Designing a minibinder against a Bacillota N-acetyltransferase

The target is an N-acetyltransferase from Bacillota, possibly a single domain of it: MFFKRITDVSDPTYHEGIKLYRISFPDHEQREASSQTQILQDDEYHFNAIYDEDIFVGLILYWENDRFIYIEHFCILPDMRNKQYGQKTLALLREQNKTLILEIDPPDDDISKRRKGFYERCGFTENLFAHIHPPYHKENEGHRLILMTSPKRISQDTFDAFVQYLNNNVMKNAF

The starting design is a 67-residue minibinder: MEFTEEQIEELLKMAEENPDAKEYIEANGSIFIGFDYKDENGDEYRVVLYYENGKWDADVAKVEPQF

This is the structural model for those sequences.
Amino acid sequence: MFFKRITDVSDPTYHEGIKLYRISFPDHEQREASSQTQILQDDEYHFNAIYDEDIFVGLILYWENDRFIYIEHFCILPDMRNKQYGQKTLALLREQNKTLILEIDPPDDDISKRRKGFYERCGFTENLFAHIHPPYHKENEGHRLILMTSPKRISQDTFDAFVQYLNNNVMKNAF
Amino acid sequence: MEFTEEQIEELLKMAEENPDAKEYIEANGSIFIGFDYKDENGDEYRVVLYYENGKWDADVAKVEPQF
């Protein structure tokens, strides 16, 4: 399996990726089109199409700096689910030997508990920091999420750096 | 997934009638309209209509866990 990094909106693979992006997440988790276009030009932002040989299977969209990788959006094509592509993708990303950071909904129902269990099996651990993700749209409020990290829990210093990066880099000009 | 012209028109009408439908305009001029709906069985679906190359098309997916 491999990632194809897309850096240009004119790439035909970007258009296919955006179709999957739009169907994969609720509106309040989706970045505005103008902001999505802008961040493609950021050297730290990776818009990756996931391939199994010649087969497009999903997207993994992440930010990378010298301290960590923040997985912002991760999805698999509906027809490619239950084939362990999610597990294989995270294993491939873990080979970079960097701290991986992602967020999940609080595990308050069966769906959110299953998602937490999936990430735990992939080597992620829940962190107990109180965390609110900023809104993607002017009309929305921020929402509480649970931080999960690989291969281990992060320090307070790393969490503070992540919150600064999220607010000042990832969500800069979101709207 | 392929939809007939009649099915696309029905989905466009559903989008016009849905106050929560959201429009995204891409840099290349493509238009996306997204909304969710529940069917009579309570199953939730996400619809994305897109206009490109002079015509509308659609994707529809059941809202369910990916993993």

All structures and outcomes here are computed predictions, and none has been checked by experiment.

Trial 1. Q: What happens when the binder takes Tyr24 to Phe, Glu52 to Asp and Phe67 to Trp together?

A: It is predicted to bind worse, so the start remains the working design. Tyr24 had hydrogen-bonded to target Asp27, and Phe lacks the necessary hydroxyl. Glu52 had reached target His15 and Lys19, while Phe67 lay among target Phe74, Ile76, Gly86 and Phe118. Shortening the acid or enlarging the ring could also hurt, but the variant has no reliable pose to tell us.

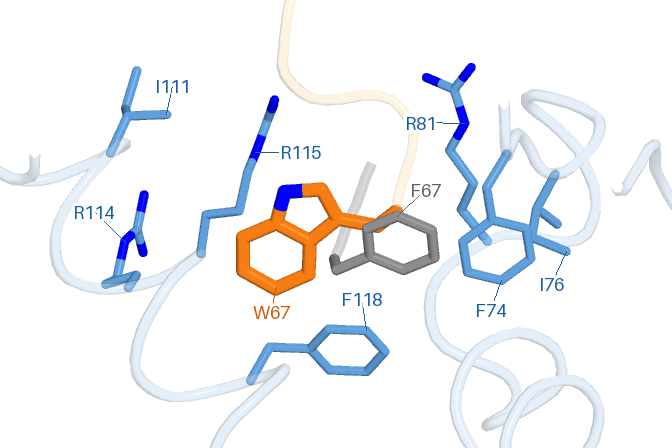
Phe67 to Trp near target Phe74, Ile76 and Phe118, with the old side chain gray, the new one orange and target residues blue. Throughout, dashed lines are the polar contacts of just the one model drawn; the text counts only contacts that most of the models share.

Trial 2. Q: What about Ser30 to Met, in the binder's second strand?

A: The predicted effect is positive, and Met30 is kept. Serine only grazed target His15, whereas methionine rests against both His15 and Lys19. Its long, flexible side chain probably fills space along this target helix, covering the ring and the lysine's hydrocarbon stem.

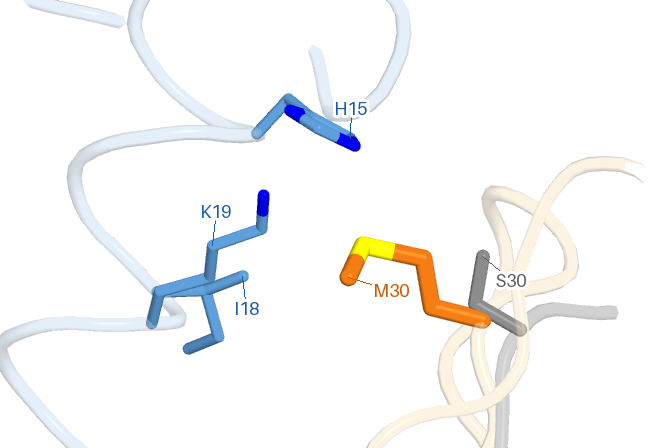
Ser30 to Met, with target His15, Ile18 and Lys19.

Trial 3. Q: How does the binder fare with Gln7 to Glu, Ala61 to Val and Val63 to Ile?

A: It is predicted to bind better, and all three join the working design. Binder position 61, in the fourth strand, meets target Ile23 before and after, and valine offers it more nonpolar surface. Ile63 just reaches target Ile111, while helix position 7 makes no lasting contact. Snugger hydrophobic packing is plausible, though no single mutation can take the credit.

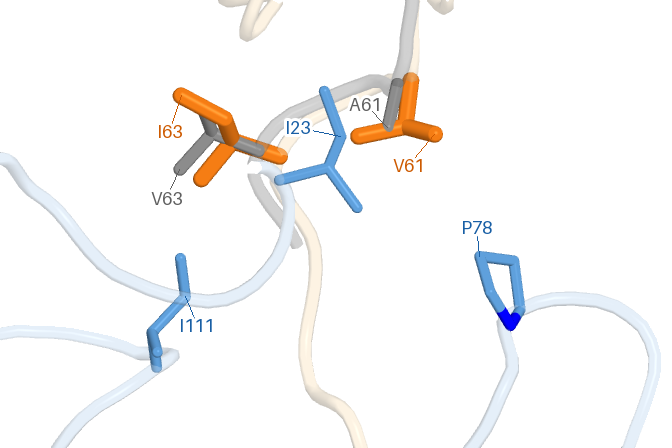
Ala61 to Val and Val63 to Ile, with target Ile23, Pro78 and Ile111.

Trial 4. Q: Suppose the binder receives Asn28 to Tyr, Phe32 to Ile and Glu52 to Lys?

A: The predicted effect is strongly negative, and the set is dropped. No dependable pose emerges. Phe32 had covered target Ile18, Lys19 and Arg22, a span isoleucine may not match. Lys52 replaces the salt-bridge partner of target Lys19 with a like charge. Tyr28 adds bulk to a loop that only brushed target Val9. Any of these could contribute.

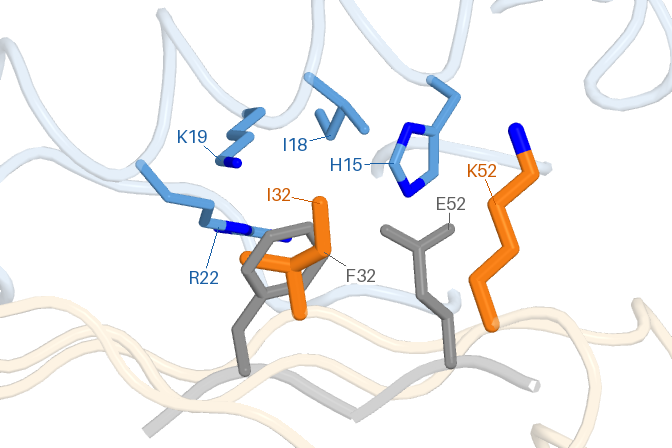
Phe32 to Ile and Glu52 to Lys, with target His15, Ile18, Lys19 and Arg22.

Trial 5. Q: What follows from Arg46 to Leu, Pro65 to Tyr and Gln66 to Ile in the binder?

A: This variant is predicted to bind much worse and is discarded. Arg46, in the third strand, had hydrogen-bonded to the backbone of target Ile23 and Phe25. Leucine still touches Ile23 but has no side-chain donor. In the binder's tail, position 65 leaves target Ile111 and Arg114, and position 66 loses its hydrogen bonds to the backbone of target Ser24 and Ile76. New backbone bonds to target Arg81 and Arg115 apparently do not compensate.

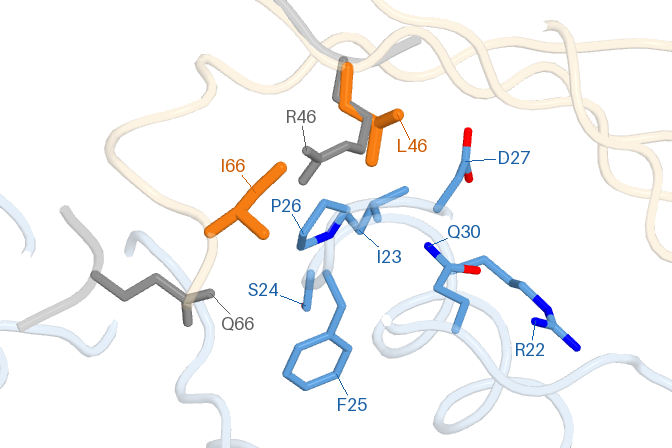
Gln66 to Ile and Arg46 to Leu near target residues Arg22 through Asp27, with the old binder laid onto the new pose.

Trial 6. Q: And the binder mutations Ala27 to Trp, Val48 to Asp and Pro65 to Asp?

A: Their predicted effect is heavily negative, so none is kept. Val48 had lain against target Arg22 and Ile23, and Pro65 against target Ile111 and Arg114. Burying charges there may be costly, and tryptophan may crowd target Val9 and Thr37, which Ala27 lightly touched. Without a credible pose, these remain guesses.

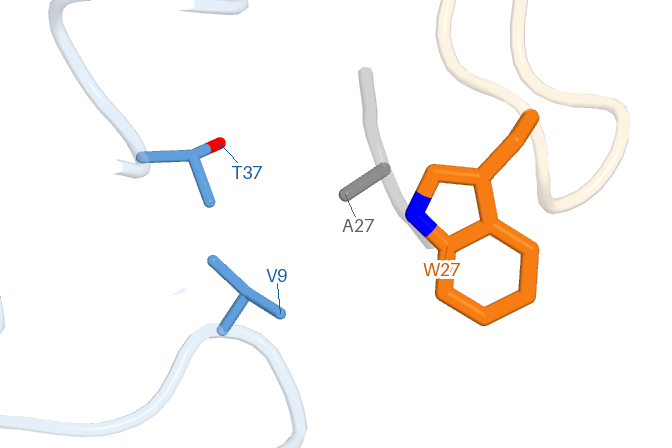
Ala27 to Trp near target Val9 and Thr37, with the variant laid onto the earlier pose.

Trial 7. Q: What does Phe67 to Met do at the binder's C-terminus?

A: The binder is predicted to bind worse, so Phe67 stays. Methionine leaves target Phe74, Ile76, Gly86 and Phe118 and settles against Arg114. The neighboring binder Gln66 also loses contact with target Ser24 and Cys75. A rigid phenyl ring seems to seat the tail in this nonpolar patch better than a flexible chain does.

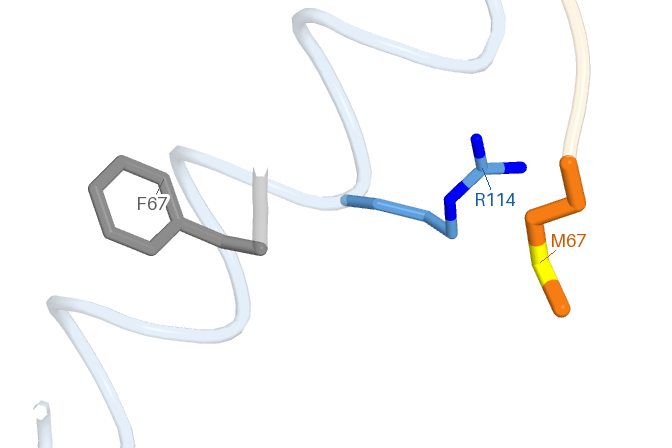
Phe67 to Met near target Arg114, with the old binder laid onto the new pose.

Trial 8. Q: How does Val48 to Asn, in the binder's third strand, turn out?

A: The predicted effect is sharply negative, and Val48 is retained. The model can no longer place the binder with confidence. Asparagine is similar in size to valine but polar, so the spot against target Arg22 and Ile23 probably needs a hydrophobic group. That would also fit Asp48 in trial 6.

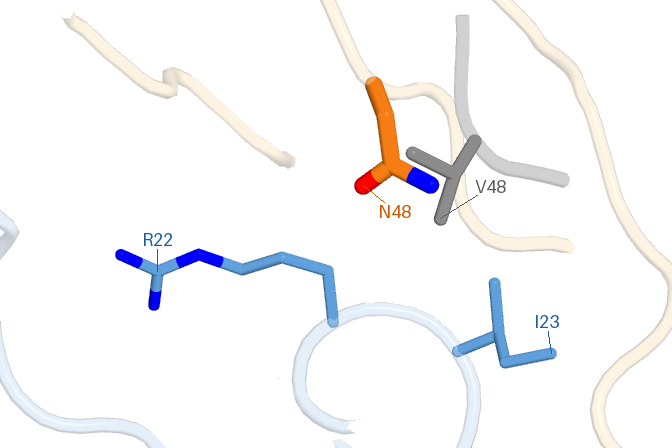
Val48 to Asn, with target Arg22 and Ile23.

Trial 9. Q: What comes of Leu49 to Ile and Val60 to Ile, in the binder's third and fourth strands?

A: The pair is predicted to bind better and enters the working design. Neither position holds a contact with the target, before or after. Elsewhere, binder Asn28 gains a hydrogen bond to the backbone of target Val9, and binder Met30 reaches target Ile18. The strands may sit slightly differently, but the contacts offer no direct explanation.

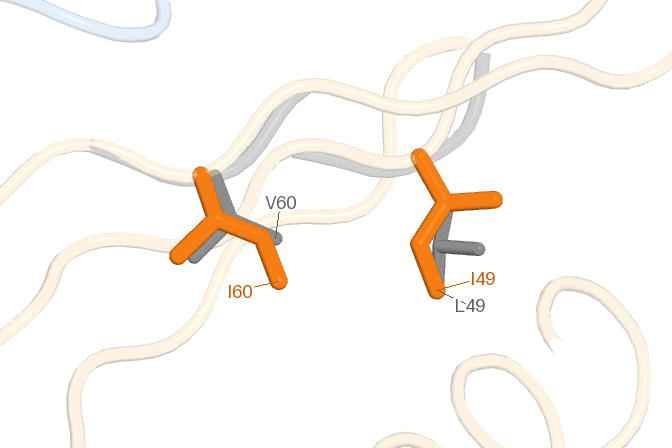
Val60 to Ile and Leu49 to Ile, with no target residue close enough to draw.

Trial 10. Q: What if the binder takes Leu11 to Phe, Leu12 to Phe and Ile25 to Glu?

A: The predicted effect is neutral, and the working design stands. The two helix positions stay off the interface, and position 25 merely skims target Ala33 as either residue. Small gains and losses elsewhere may cancel.

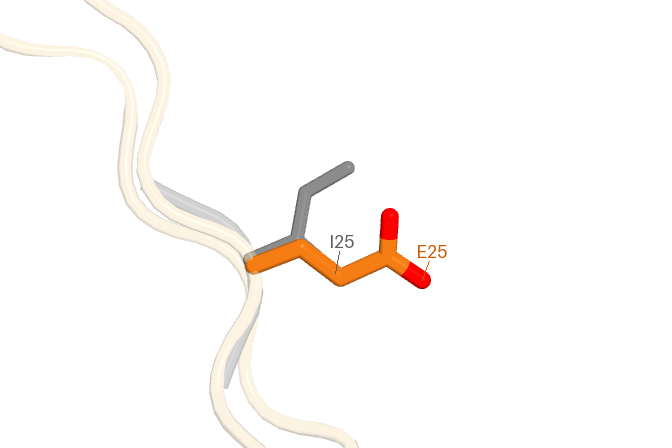
Ile25 to Glu, with no target residue close enough to draw.

Trial 11. Q: Where do Tyr50 to Leu and Gln66 to Glu leave the binder?

A: It is predicted to bind about equally well, and neither is adopted. Leucine rests on target Lys19 as tyrosine did, suggesting that the ring is dispensable. Glu66 gives up glutamine's bonds to the backbone of target Ser24 and Ile76, but gains a salt bridge with target Arg115 and a backbone bond to Arg81. This looks like an even trade.

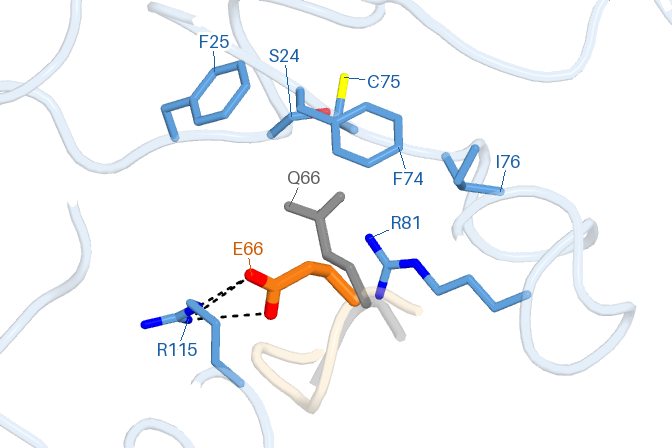
Gln66 to Glu, with target Ser24, Ile76, Arg81 and Arg115.

Trial 12. Q: What is the effect of Phe32 to Met with Glu52 to Asp in the binder?

A: The predicted effect is negative, and both are set aside. Met32 still meets target Lys19 and Arg22 but misses Ile18. The shorter Asp52 keeps the hydrogen bond to target His15 but loses the salt bridge with Lys19. Both seem to lack the right reach or shape, though their shares cannot be separated.

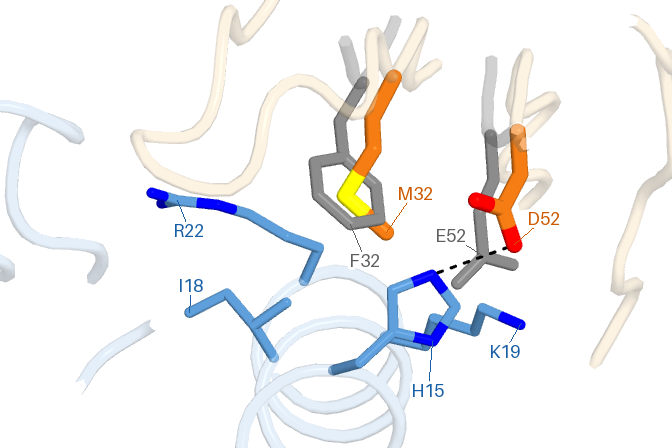
Phe32 to Met and Glu52 to Asp, with target His15, Ile18, Lys19 and Arg22.

Trial 13. Q: How about Leu12 to Phe, Asp36 to Thr and Asn53 to Asp in the binder?

A: This version is predicted to bind better and becomes the working design. None of these positions steadily touches the target in either form. Binder Ala27 now meets target Val9 and Thr37, and binder Lys22 meets target His137, while some other contacts fade. The cause is unclear, especially as Phe12 also appeared in the neutral trial 10.

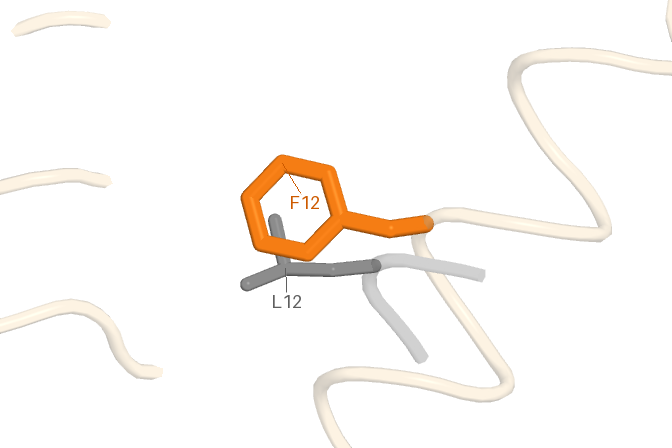
Leu12 to Phe, with no target residue close enough to draw.

Trial 14. Q: What does the binder's Arg46 to Leu do alone?

A: The design is predicted to bind far worse, so Arg46 stays. In the working design, arginine hydrogen-bonds to the backbone of target Arg22 and Phe25 and pairs with target Asp27. Leucine can do neither, and no trustworthy pose remains. This suggests a polar anchor whose loss could account for much of trial 5.

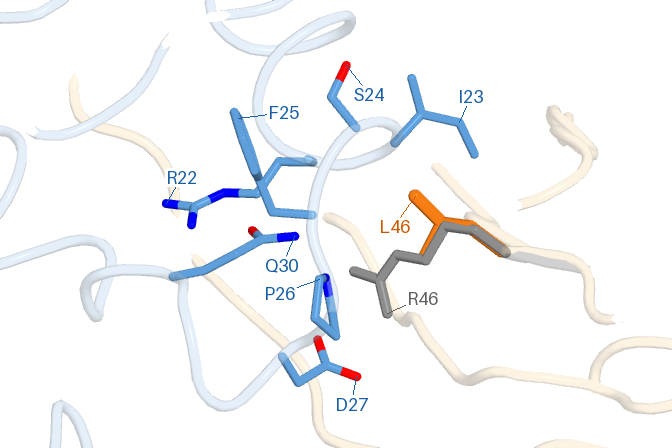
Arg46 to Leu near target residues Arg22 through Asp27, with the variant laid onto the earlier pose.

Trial 15. Q: What happens with Ala27 to Leu, Asn28 to Asp and Met30 to Arg in the binder?

A: The predicted effect is negative, and the working design is unchanged. Leu27 touches target Val9 and Thr37 more loosely than alanine did, and Asp28 leaves Val9. Arg30 hydrogen-bonds to target His15 but no longer covers Lys19, whose positive charge may repel it. The new bonds apparently do not repay the lost packing.

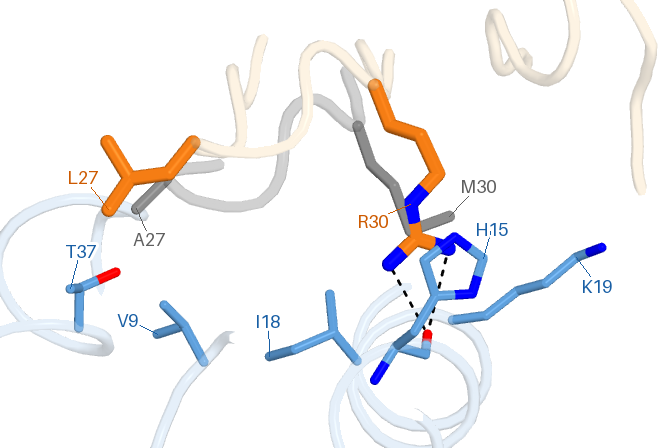
Met30 to Arg and Ala27 to Leu, with target Val9, His15, Lys19 and Thr37.

The best design comes from trial 13 and carries the mutations of trials 2, 3, 9 and 13. Its modelled interface is confident, and it is predicted to bind far better than the start: MEFTEEEIEELFKMAEENPDAKEYIEANGMIFIGFTYKDENGDEYRVVIYYEDGKWDADIVKIEPQF

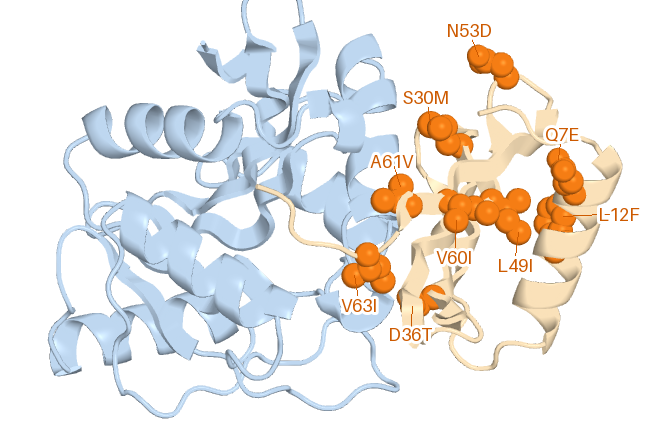
The final complex, with the target pale blue, the binder pale orange and side chains that differ from the start as orange spheres.

The predictions favor a binder whose strands cover the target helix from His15 to Ile23. Single mutations give the clearest support to arginine at binder position 46 for the target backbone and Asp27, a nonpolar valine at 48 against target Ile23, methionine at 30 over target His15 and Lys19, and phenylalanine at 67 near target Phe118. Grouped mutations suggest keeping the binder's Phe32 and Val61 for packing, Glu52 for target Lys19, Tyr24 for target Asp27, and a small residue at 27. Binder Lys22 and Glu26 form salt bridges with target Glu139 and Arg22 but were never varied, while positions 50 and 66 show some tolerance. The predictions discourage polar groups at 48, leucine at 46 and methionine at 67, and, less certainly, a shorter or positively charged side chain at 52.